# Design review: a minibinder for an anthozoan Ma-like protein

The target is a paraneoplastic antigen Ma-like C-terminal domain-containing protein from Anthozoa, or possibly one domain of it.

Target sequence: MTKDQPSTSATSNGPQGPMFTSHFPVPTSMNTKGDQVNNWEFFKQQWCDYEIATGLESGSDKVRMATLRSVMGKDCLQILLNLKLSEEQRDNVDECLKALESYFKPKRNVVYERYIFNTCTQSTDETIDGYVNRLRKHAATCEFGVLTDELIRDRLVLGIREESTKLRLLKEDKLDLNKALNICRSNEIASSQLKAISQDNKTGKEEVRVIQKTRNKTRNNK

Starting binder, 65 residues: NNSSSSISVVSLASFALAMLEHLKKKGKMSDEQIRRDEREVRAALAAGDRKGLRRIAERLLRKSQ

A model of the two together, with the target as the first chain:
């Protein structure tokens, strides 16, 4: 039993259809300016609640669509009319909501997600494989499509910490993501081996700590 | 048609322009040098000159060290 529906209070009066339609607020029109993602989520929630409260969801598709168009607001309606939808889709509330969601949400989410991806750099204590895994995670929401591996490759080359490896990668004439990763892994191993040799040579001196301990670097050794 | 096997011209141009801004803020390049290199980056991008953009990016990266 839901808290929203006191269907048990009055037998013939309570369940007799849209007694809530006159008391339930019509949704506020969709605000297409400003934060479109939040505004869309707010409008969609209001519409869903309105549909449930008024019993509209059990009506014909044409009545449902006419009601949606009447409450969504002029600017949102103009956007819907300009979308490339079939006549069947235009009479279907779910298809129209899906198309509007794709219009409003991916623009903001994709631009922001691409900004996050394009500012992603390797952290001081992060392995190459860890960095690439973060890049793949961010890329998953960027809608790069078939360019995904190429854009990950490019960001890897430009965002790794090791400047000598970056220069090495920039000089490659033919570079796919797998080759870039192999070069980075090989240089990471070489760098680790040089660090181990340096620590052995300086075990009795504090200079190793000064070189290894900076704000931009995580000191993983003693 | 080998663009998929090489770093894109857009990525290289974006990197080069970011490096120029960085070098400008650090005072490592004069305003005249910055303007000259910006023109070179934009011309190479418009021409699709990946090799030229790569050389610019390498040069700027070396200057940042």
């Amino acid at each position: 039993m839901t808290k929203d529906q006191p269907s048990t209070s009055a037998t013939s009066n309570g369940p007799q259809g849209p007694m809530f339609t006159s008391h339930f607020p019509v949704p506020t029109s969709m605000n297409t300016k400003g934060d479109q993602v939040n505004n869309w989520e707010f409008f969609k929630q209001q519409w869903c609640d309105y549909e449930i409260a008024t019993g509209l969801e059990s009506g014909s598709d044409k009545v449902r669509m006419a009601t949606l168009r009447s409450v969504m607001g002029k600017d949102c309606l103009q956007i819907l009319l300009n979308l490339k939808l079939s006549e069947e889709q235009r009479d279907n509330v779910d298809e129209c909501l899906k198309a509007l969601e794709s219009y409003f949400k991916p623009k903001r989410n994709v631009v922001y997600e691409r900004y996050i991806f394009n500012t992603c750099t390797q952290s001081t204590d992060e392995t190459i494989d860890g960095y690439v895994n973060r890049l793949r995670k961010h890329a998953a929401t960027c809608e790069f499509g078939v360019l995904t591996d190429e854009l990950i490759r490019d960001r890897l080359v430009l965002g790794i910490r090791e400047e000598s490896t970056k220069l090495r990668l920039l000089k490659e004439d033919k570079l796919d993501l797998n080759k870039a990763l192999n070069i980075c892994r090989s240089n990471e191993i070489a760098s680790s081996q040089l660090k181990a040799i340096s620590q052995d040579n300086k075990t009795g001196k504090e200079e190793v700590r000064v070189i290894q301990k900076t704000r931009n670097k995580t000191r993983n050794n003693k | 048609n080998n663009s998929s096997s090489s770093i894109s011209v857009v990525s290289l141009a974006s990197f080069a322009l970011a490096m120029l801004e960085h070098l400008k803020k650090k005072g490592k390049m004069s305003d005249e040098q910055i303007r000259r290199d910006e023109r070179e980056v934009r011309a190479a991008l418009a021409a699709g000159d990946r090799k030229g953009l790569r050389r610019i990016a390498e040069r700027l990266l070396r200057k940042s060290q």

The site spans target residues Glu150 to Asp176, where helices bearing both charged and hydrophobic side chains lead into a loop. All structures and binding changes described here are computed, not measured in the lab. The starting binder has no reliable placement on the target, so its residues have no assignable contacts.

## The binder's N-terminal loop

Trial 1 changes the binder's loop with Ser5 to Asp, Ser6 to Tyr and Ser8 to Arg. The set is predicted to impair binding relative to the start, and no dependable pose emerges to explain why.

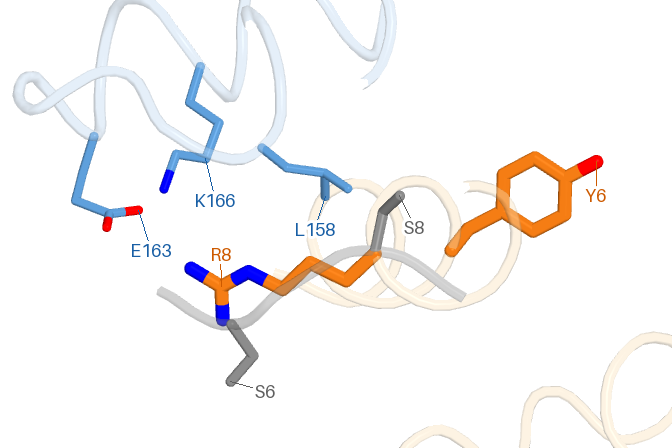
Ser8 to Arg and Ser6 to Tyr overlaid near target Leu158, Glu163 and Lys166, with old side chains gray, new ones orange and target residues blue. Each close-up shows one of several predicted models, with close polar atoms joined by dashes; the text counts only contacts that most of the models share.

Trial 2 makes Ser3 to His, Ser6 to Phe and Ile7 to Val in the same loop. This variant underperforms the start in silico, and its placement stays uncertain.

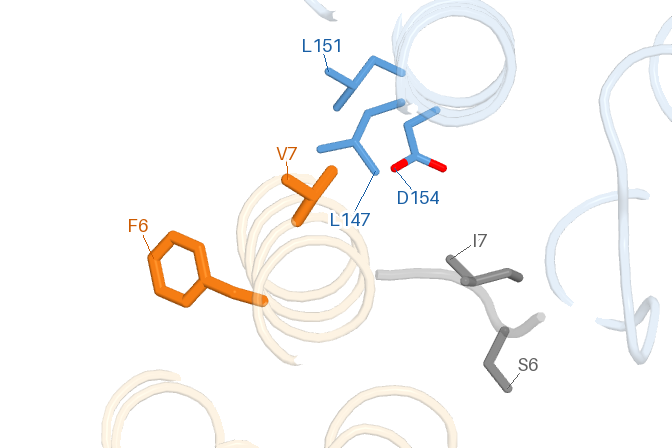
Ile7 to Val and Ser6 to Phe overlaid near target Leu147, Leu151 and Asp154.

Trial 3 combines Ser4 to Asn and Ser8 to Arg with Glu58 to Tyr in helix 3. It is expected to be a weaker binder, again without trustworthy contacts.

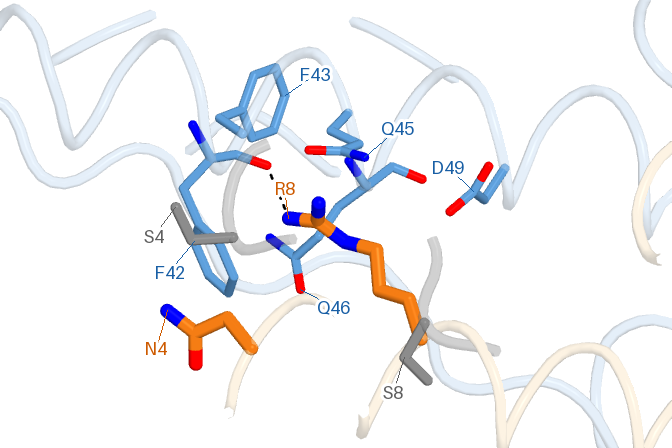
Ser8 to Arg and Ser4 to Asn overlaid near target Phe42, Phe43 and Asp49.

## The loop with helices 1 and 3

Trial 4 pairs Ser4 to Glu and Ser6 to Arg with Phe15 to Tyr in helix 1. Predicted binding is essentially unchanged and the pose unresolved, so the start is retained.

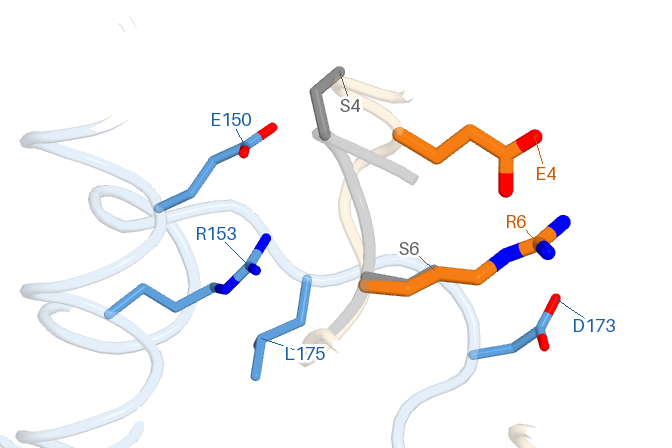
Ser6 to Arg and Ser4 to Glu with target Glu150, Arg153 and Asp173.

Trial 5 tries Ser4 to Asn and, in helix 1, Ser11 to Asn and Phe15 to Val. These are predicted to diminish binding, with no settled interface to interpret.

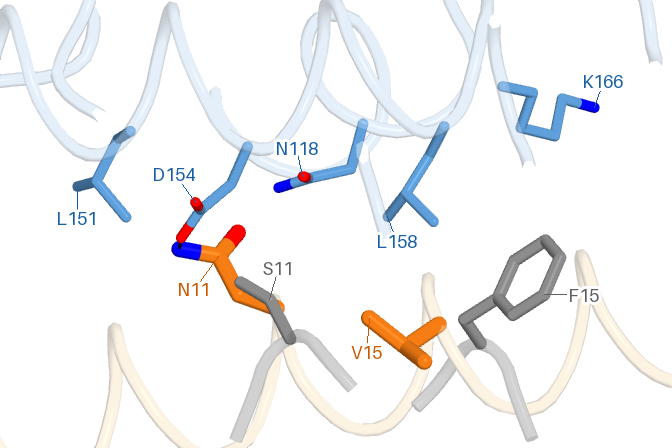
Ser11 to Asn and Phe15 to Val with target Leu151, Asp154 and Leu158.

Trial 6 makes Phe15 to Leu in helix 1, with Arg54 to Lys and Glu58 to Met in helix 3. It greatly outperforms the start in silico and becomes the best design so far. The binder now docks, with Leu15 against target Leu158 and Leu170, and Met58 against target Leu167, Leu170 and Lys171. Lys54 rests on target Leu170 and hydrogen-bonds to the backbone there and at Glu172. Covering exposed leucines with nonpolar side chains probably helps, though no single mutation can be credited.

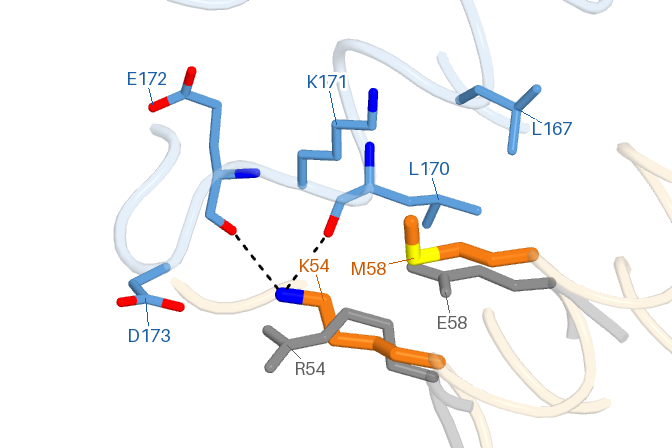
Arg54 to Lys and Glu58 to Met with target Leu167, Leu170, Lys171 and Glu172.

Trial 7 makes Ser3 to Asp, Ser11 to Thr and, in helix 2, Arg35 to Gly. Only Ser11 has a steady target partner, Asp154, which it touches and hydrogen-bonds to. The trio is predicted to improve binding and is carried forward. Thr11 preserves those contacts and also reaches target Leu158, while Asp3 and Gly35 make no lasting contact. Threonine's extra methyl group is a plausible contributor, but is not tested alone.

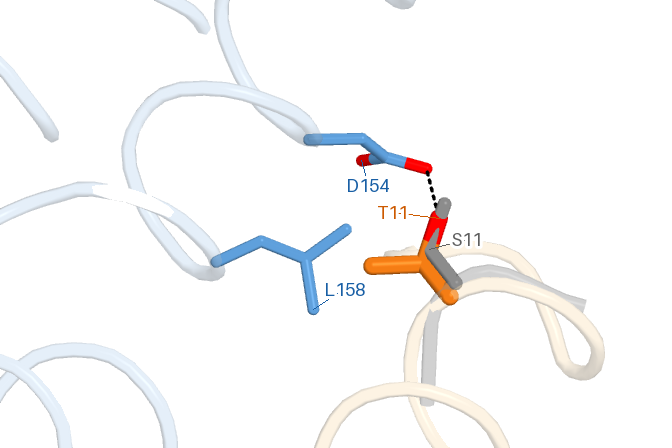
Ser11 to Thr with target Asp154 and Leu158.

## Around target Asp154, Leu167 and Leu175

Trial 8 introduces Ser5 to Tyr, Ser8 to Tyr and, in helix 1, Met19 to Gln. Ser5 shares a backbone hydrogen bond with target Leu175, Ser8 bonds to target Asp154 through both backbone and side chain, and Met19 grazes target Glu163. The variant is expected to be a much weaker binder and is dropped. Both backbone bonds survive, but Ser8's side-chain bond is lost. Tyr5 adds contact with target Asp176, Tyr8 meets target Glu150 and Leu151, and Gln19 still grazes Glu163. These contacts do not explain so large a decline.

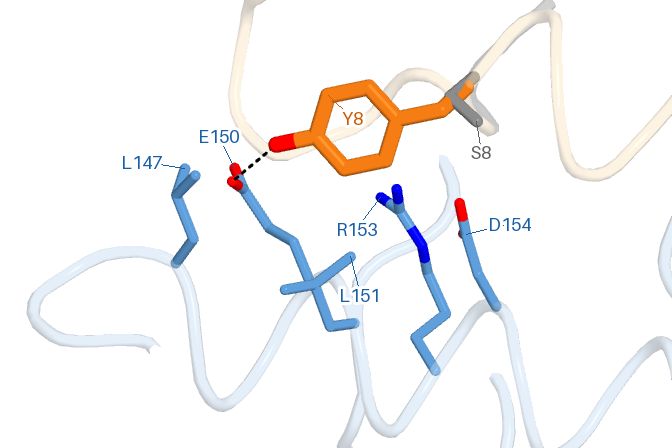
Ser8 to Tyr with target Glu150, Leu151 and Asp154.

Trial 9 joins Ser5 to Tyr, at the backbone link to target Leu175, with Met58 to Tyr and Leu61 to Asp in helix 3. Met58 covers target Leu167, Leu170 and Lys171, and Leu61 lies against target Glu163, Lys166 and Leu167. The combination is predicted to impair binding severely, and the binder loses its defined placement. A carboxylate beside Leu167 is probably costly, although either tyrosine could contribute.

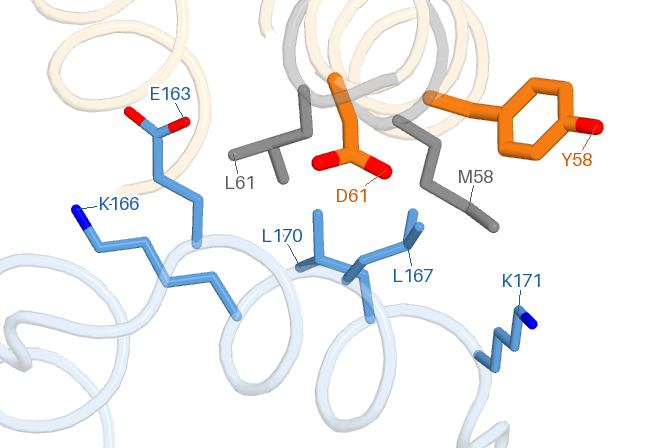
Leu61 to Asp and Met58 to Tyr overlaid near target Glu163, Leu167 and Leu170.

Trial 10 makes Ser5 to Asp, Ile7 to Arg and, in helix 3, Ser64 to Arg. Ser5 pairs with the target's backbone, Ile7 nestles against target Val157 and Leu175, and Ser64 hydrogen-bonds to target Glu163. In silico, the variant underperforms by a wide margin. No reliable pose remains, perhaps because Arg7 brings charge to a hydrophobic spot.

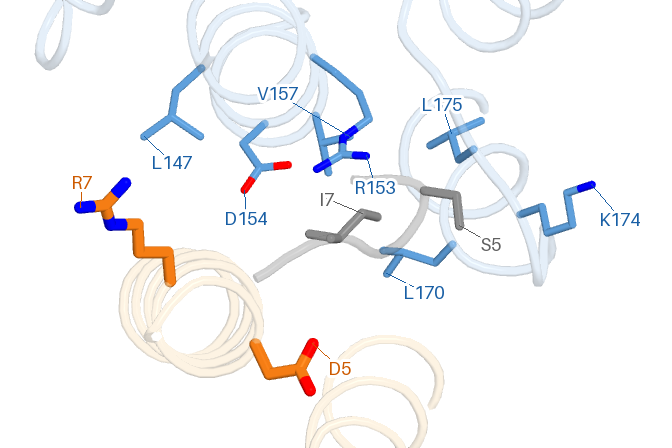
Ile7 to Arg and Ser5 to Asp overlaid near target Val157, Lys174 and Leu175.

Trial 11 tests Ile7 to Asp, Ser8 to Lys and, in helix 1, His22 to Asn. Ile7 contacts target Val157 and Leu175, Ser8 bonds to target Asp154, and His22 brushes target Glu163. The mutations are predicted to diminish binding sharply, and docking becomes uncertain. Position 7 may tolerate neither charge, though accompanying mutations cloud both tests.

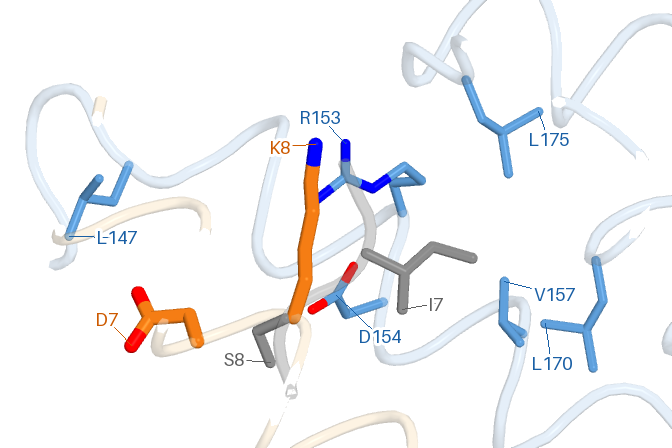
Ile7 to Asp and Ser8 to Lys overlaid near target Asp154, Val157 and Leu175.

Trial 12 makes Ser4 to His, Ser5 to Leu and Leu61 to Glu. Ser4 touches target Glu150 and bonds through its backbone to Arg153, Ser5 pairs with target Leu175, and Leu61 spans target Glu163, Lys166 and Leu167. A far weaker binder is expected, with no clear pose. Glu61 could both forfeit hydrophobic contact and repel Glu163, but the loop mutations may also matter.

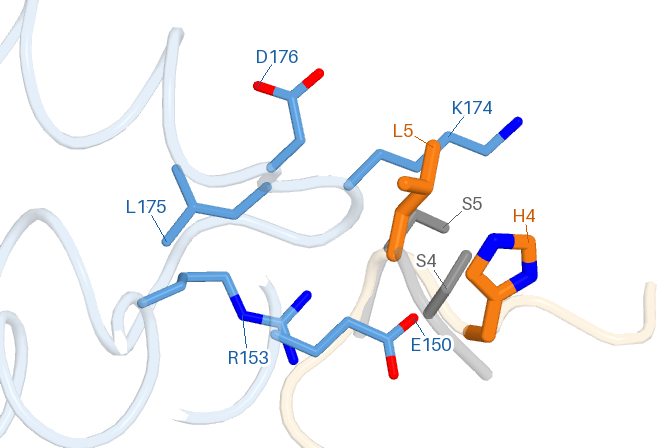
Ser4 to His and Ser5 to Leu with target Glu150, Arg153 and Leu175.

Trial 13 changes Leu61 to Lys and its neighbor Arg62 to Glu. Both original residues lean on target Leu167, and Arg62 sits near the similarly charged target Lys171. The pair is predicted to impair binding greatly, leaving the trial 7 design as the best design so far. The pose is no longer dependable, suggesting that any relief of repulsion cannot offset lost packing around Leu167.

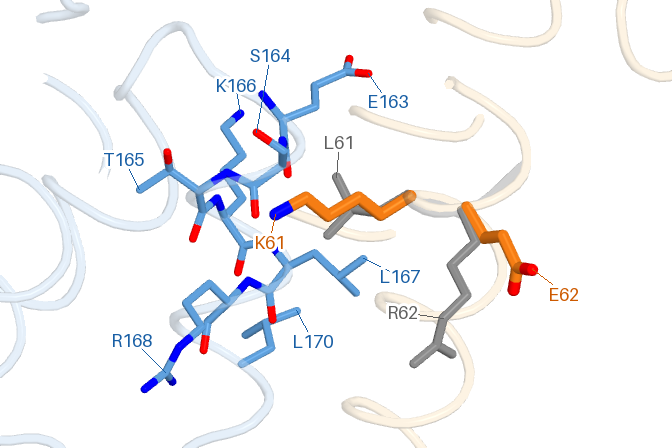
Leu61 to Lys and Arg62 to Glu overlaid near target Glu163, Lys166 and Leu167.

## The binder's helical face

Trial 14 makes Ser14 to Thr and Ala18 to Glu in helix 1. Ser14 only skims target Leu158, and Ala18 has no consistent partner. Together the mutations are predicted to boost binding, and both are kept. Thr14 now sits against Leu158 and Glu18 touches it lightly, so fuller coverage of that leucine is a likely reason.

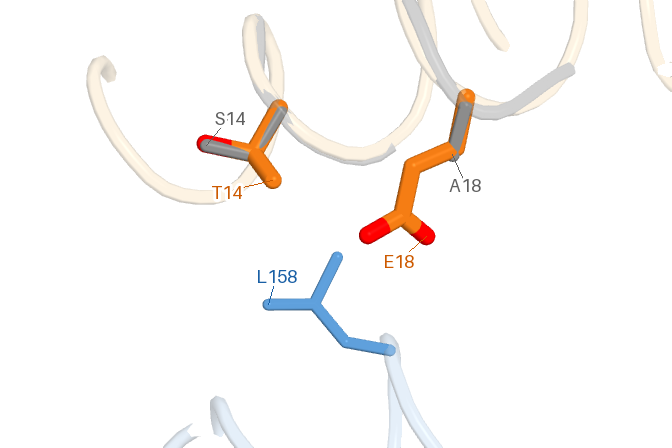
Ser14 to Thr and Ala18 to Glu with target Leu158.

Trial 15 alters helix 3 with Lys54 to Ile, Leu61 to Asp and Arg62 to Ile. Lys54 bonds to the target's backbone at Leu170 and Glu172, while the other two share target Leu167, with Leu61 also reaching Glu163 and Lys166. The variant underperforms heavily in silico and cannot be placed reliably. Isoleucine cannot supply lysine's side-chain hydrogen bonds, and charge at position 61 is again a suspect.

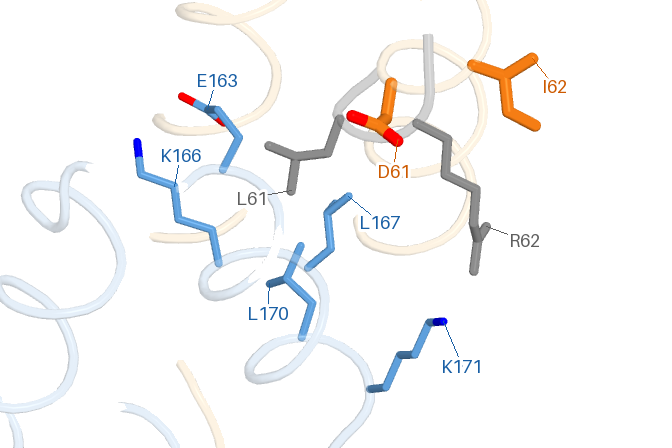
Leu61 to Asp and Arg62 to Ile with target Glu163, Lys166 and Leu167.

## The loop beside target Arg153 and Asp154

Trial 16 makes Ile7 to Val and Ser8 to Arg. Ile7 rests on target Val157 and Leu175, and Ser8 bonds to target Asp154 through backbone and side chain. Predicted binding holds about level, so the trial 14 design stays. Val7 makes only glancing contacts, while Arg8 keeps the backbone bond and lies along target Leu151 and Asp154. Lost and gained contacts may cancel.

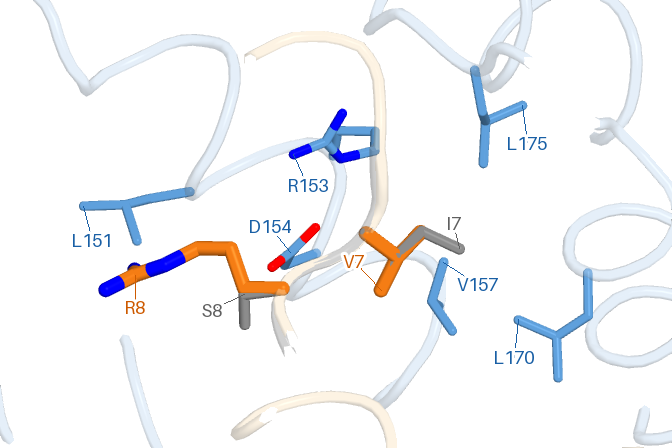
Ile7 to Val and Ser8 to Arg with target Leu151, Asp154, Val157 and Leu175.

Trial 17 combines Ser6 to Tyr, Ser8 to Arg and His22 to Lys. Ser6's backbone bonds to target Arg153, Ser8 holds target Asp154, and His22 just reaches target Glu163. The result is expected to be a stronger binder and is adopted. With the backbone bonds intact, Tyr6 adds packing against target Asp173 and Lys174, Arg8 lies along target Leu151 and Asp154, and Lys22 forms a salt bridge with Glu163. Broader loop contact and complementary charge may both help.

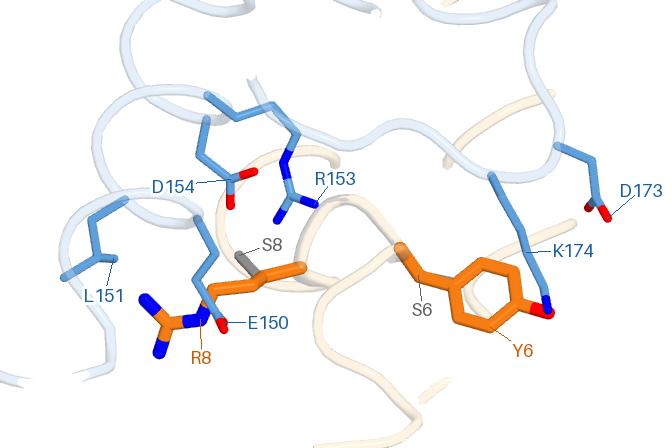
Ser8 to Arg and Ser6 to Tyr with target Leu151, Asp154, Asp173 and Lys174.

## The whole interface

The overall best design carries the mutations of trials 6, 7, 14 and 17. It far outperforms the start in silico and has a confidently modelled interface.

Final sequence: NNDSSYIRVVTLATLALEMLEKLKKKGKMSDEQIGRDEREVRAALAAGDRKGLKRIAMRLLRKSQ

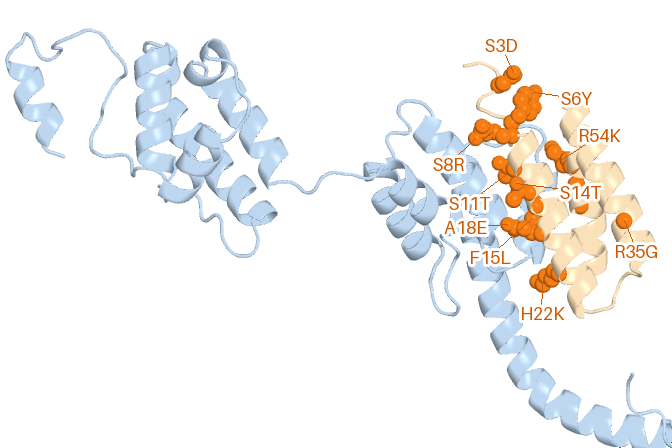
The final complex, with the target pale blue, the binder pale orange and side chains that differ from the start as orange spheres.

The predictions favor a binder that covers target Leu158, Leu167 and Leu170 with aliphatic side chains, here Leu15, Met58 and Leu61. Threonines at binder positions 11 and 14 extend that cover over Leu158. Around it, the favored residues are polar: Lys54 bonds to the target's backbone, while Lys22 and Ser64 engage target Glu163.

In the binder's loop, the predictions favor backbone hydrogen bonds to target Arg153, Asp154 and Leu175, with a hydrophobic residue at position 7 flanked by Tyr6 and Arg8. They argue against charge at binder positions 7 and 61, and for caution in replacing Ser5, since every such variant shows a large predicted loss. Because the mutations all come in groups, these preferences for individual positions remain inferences.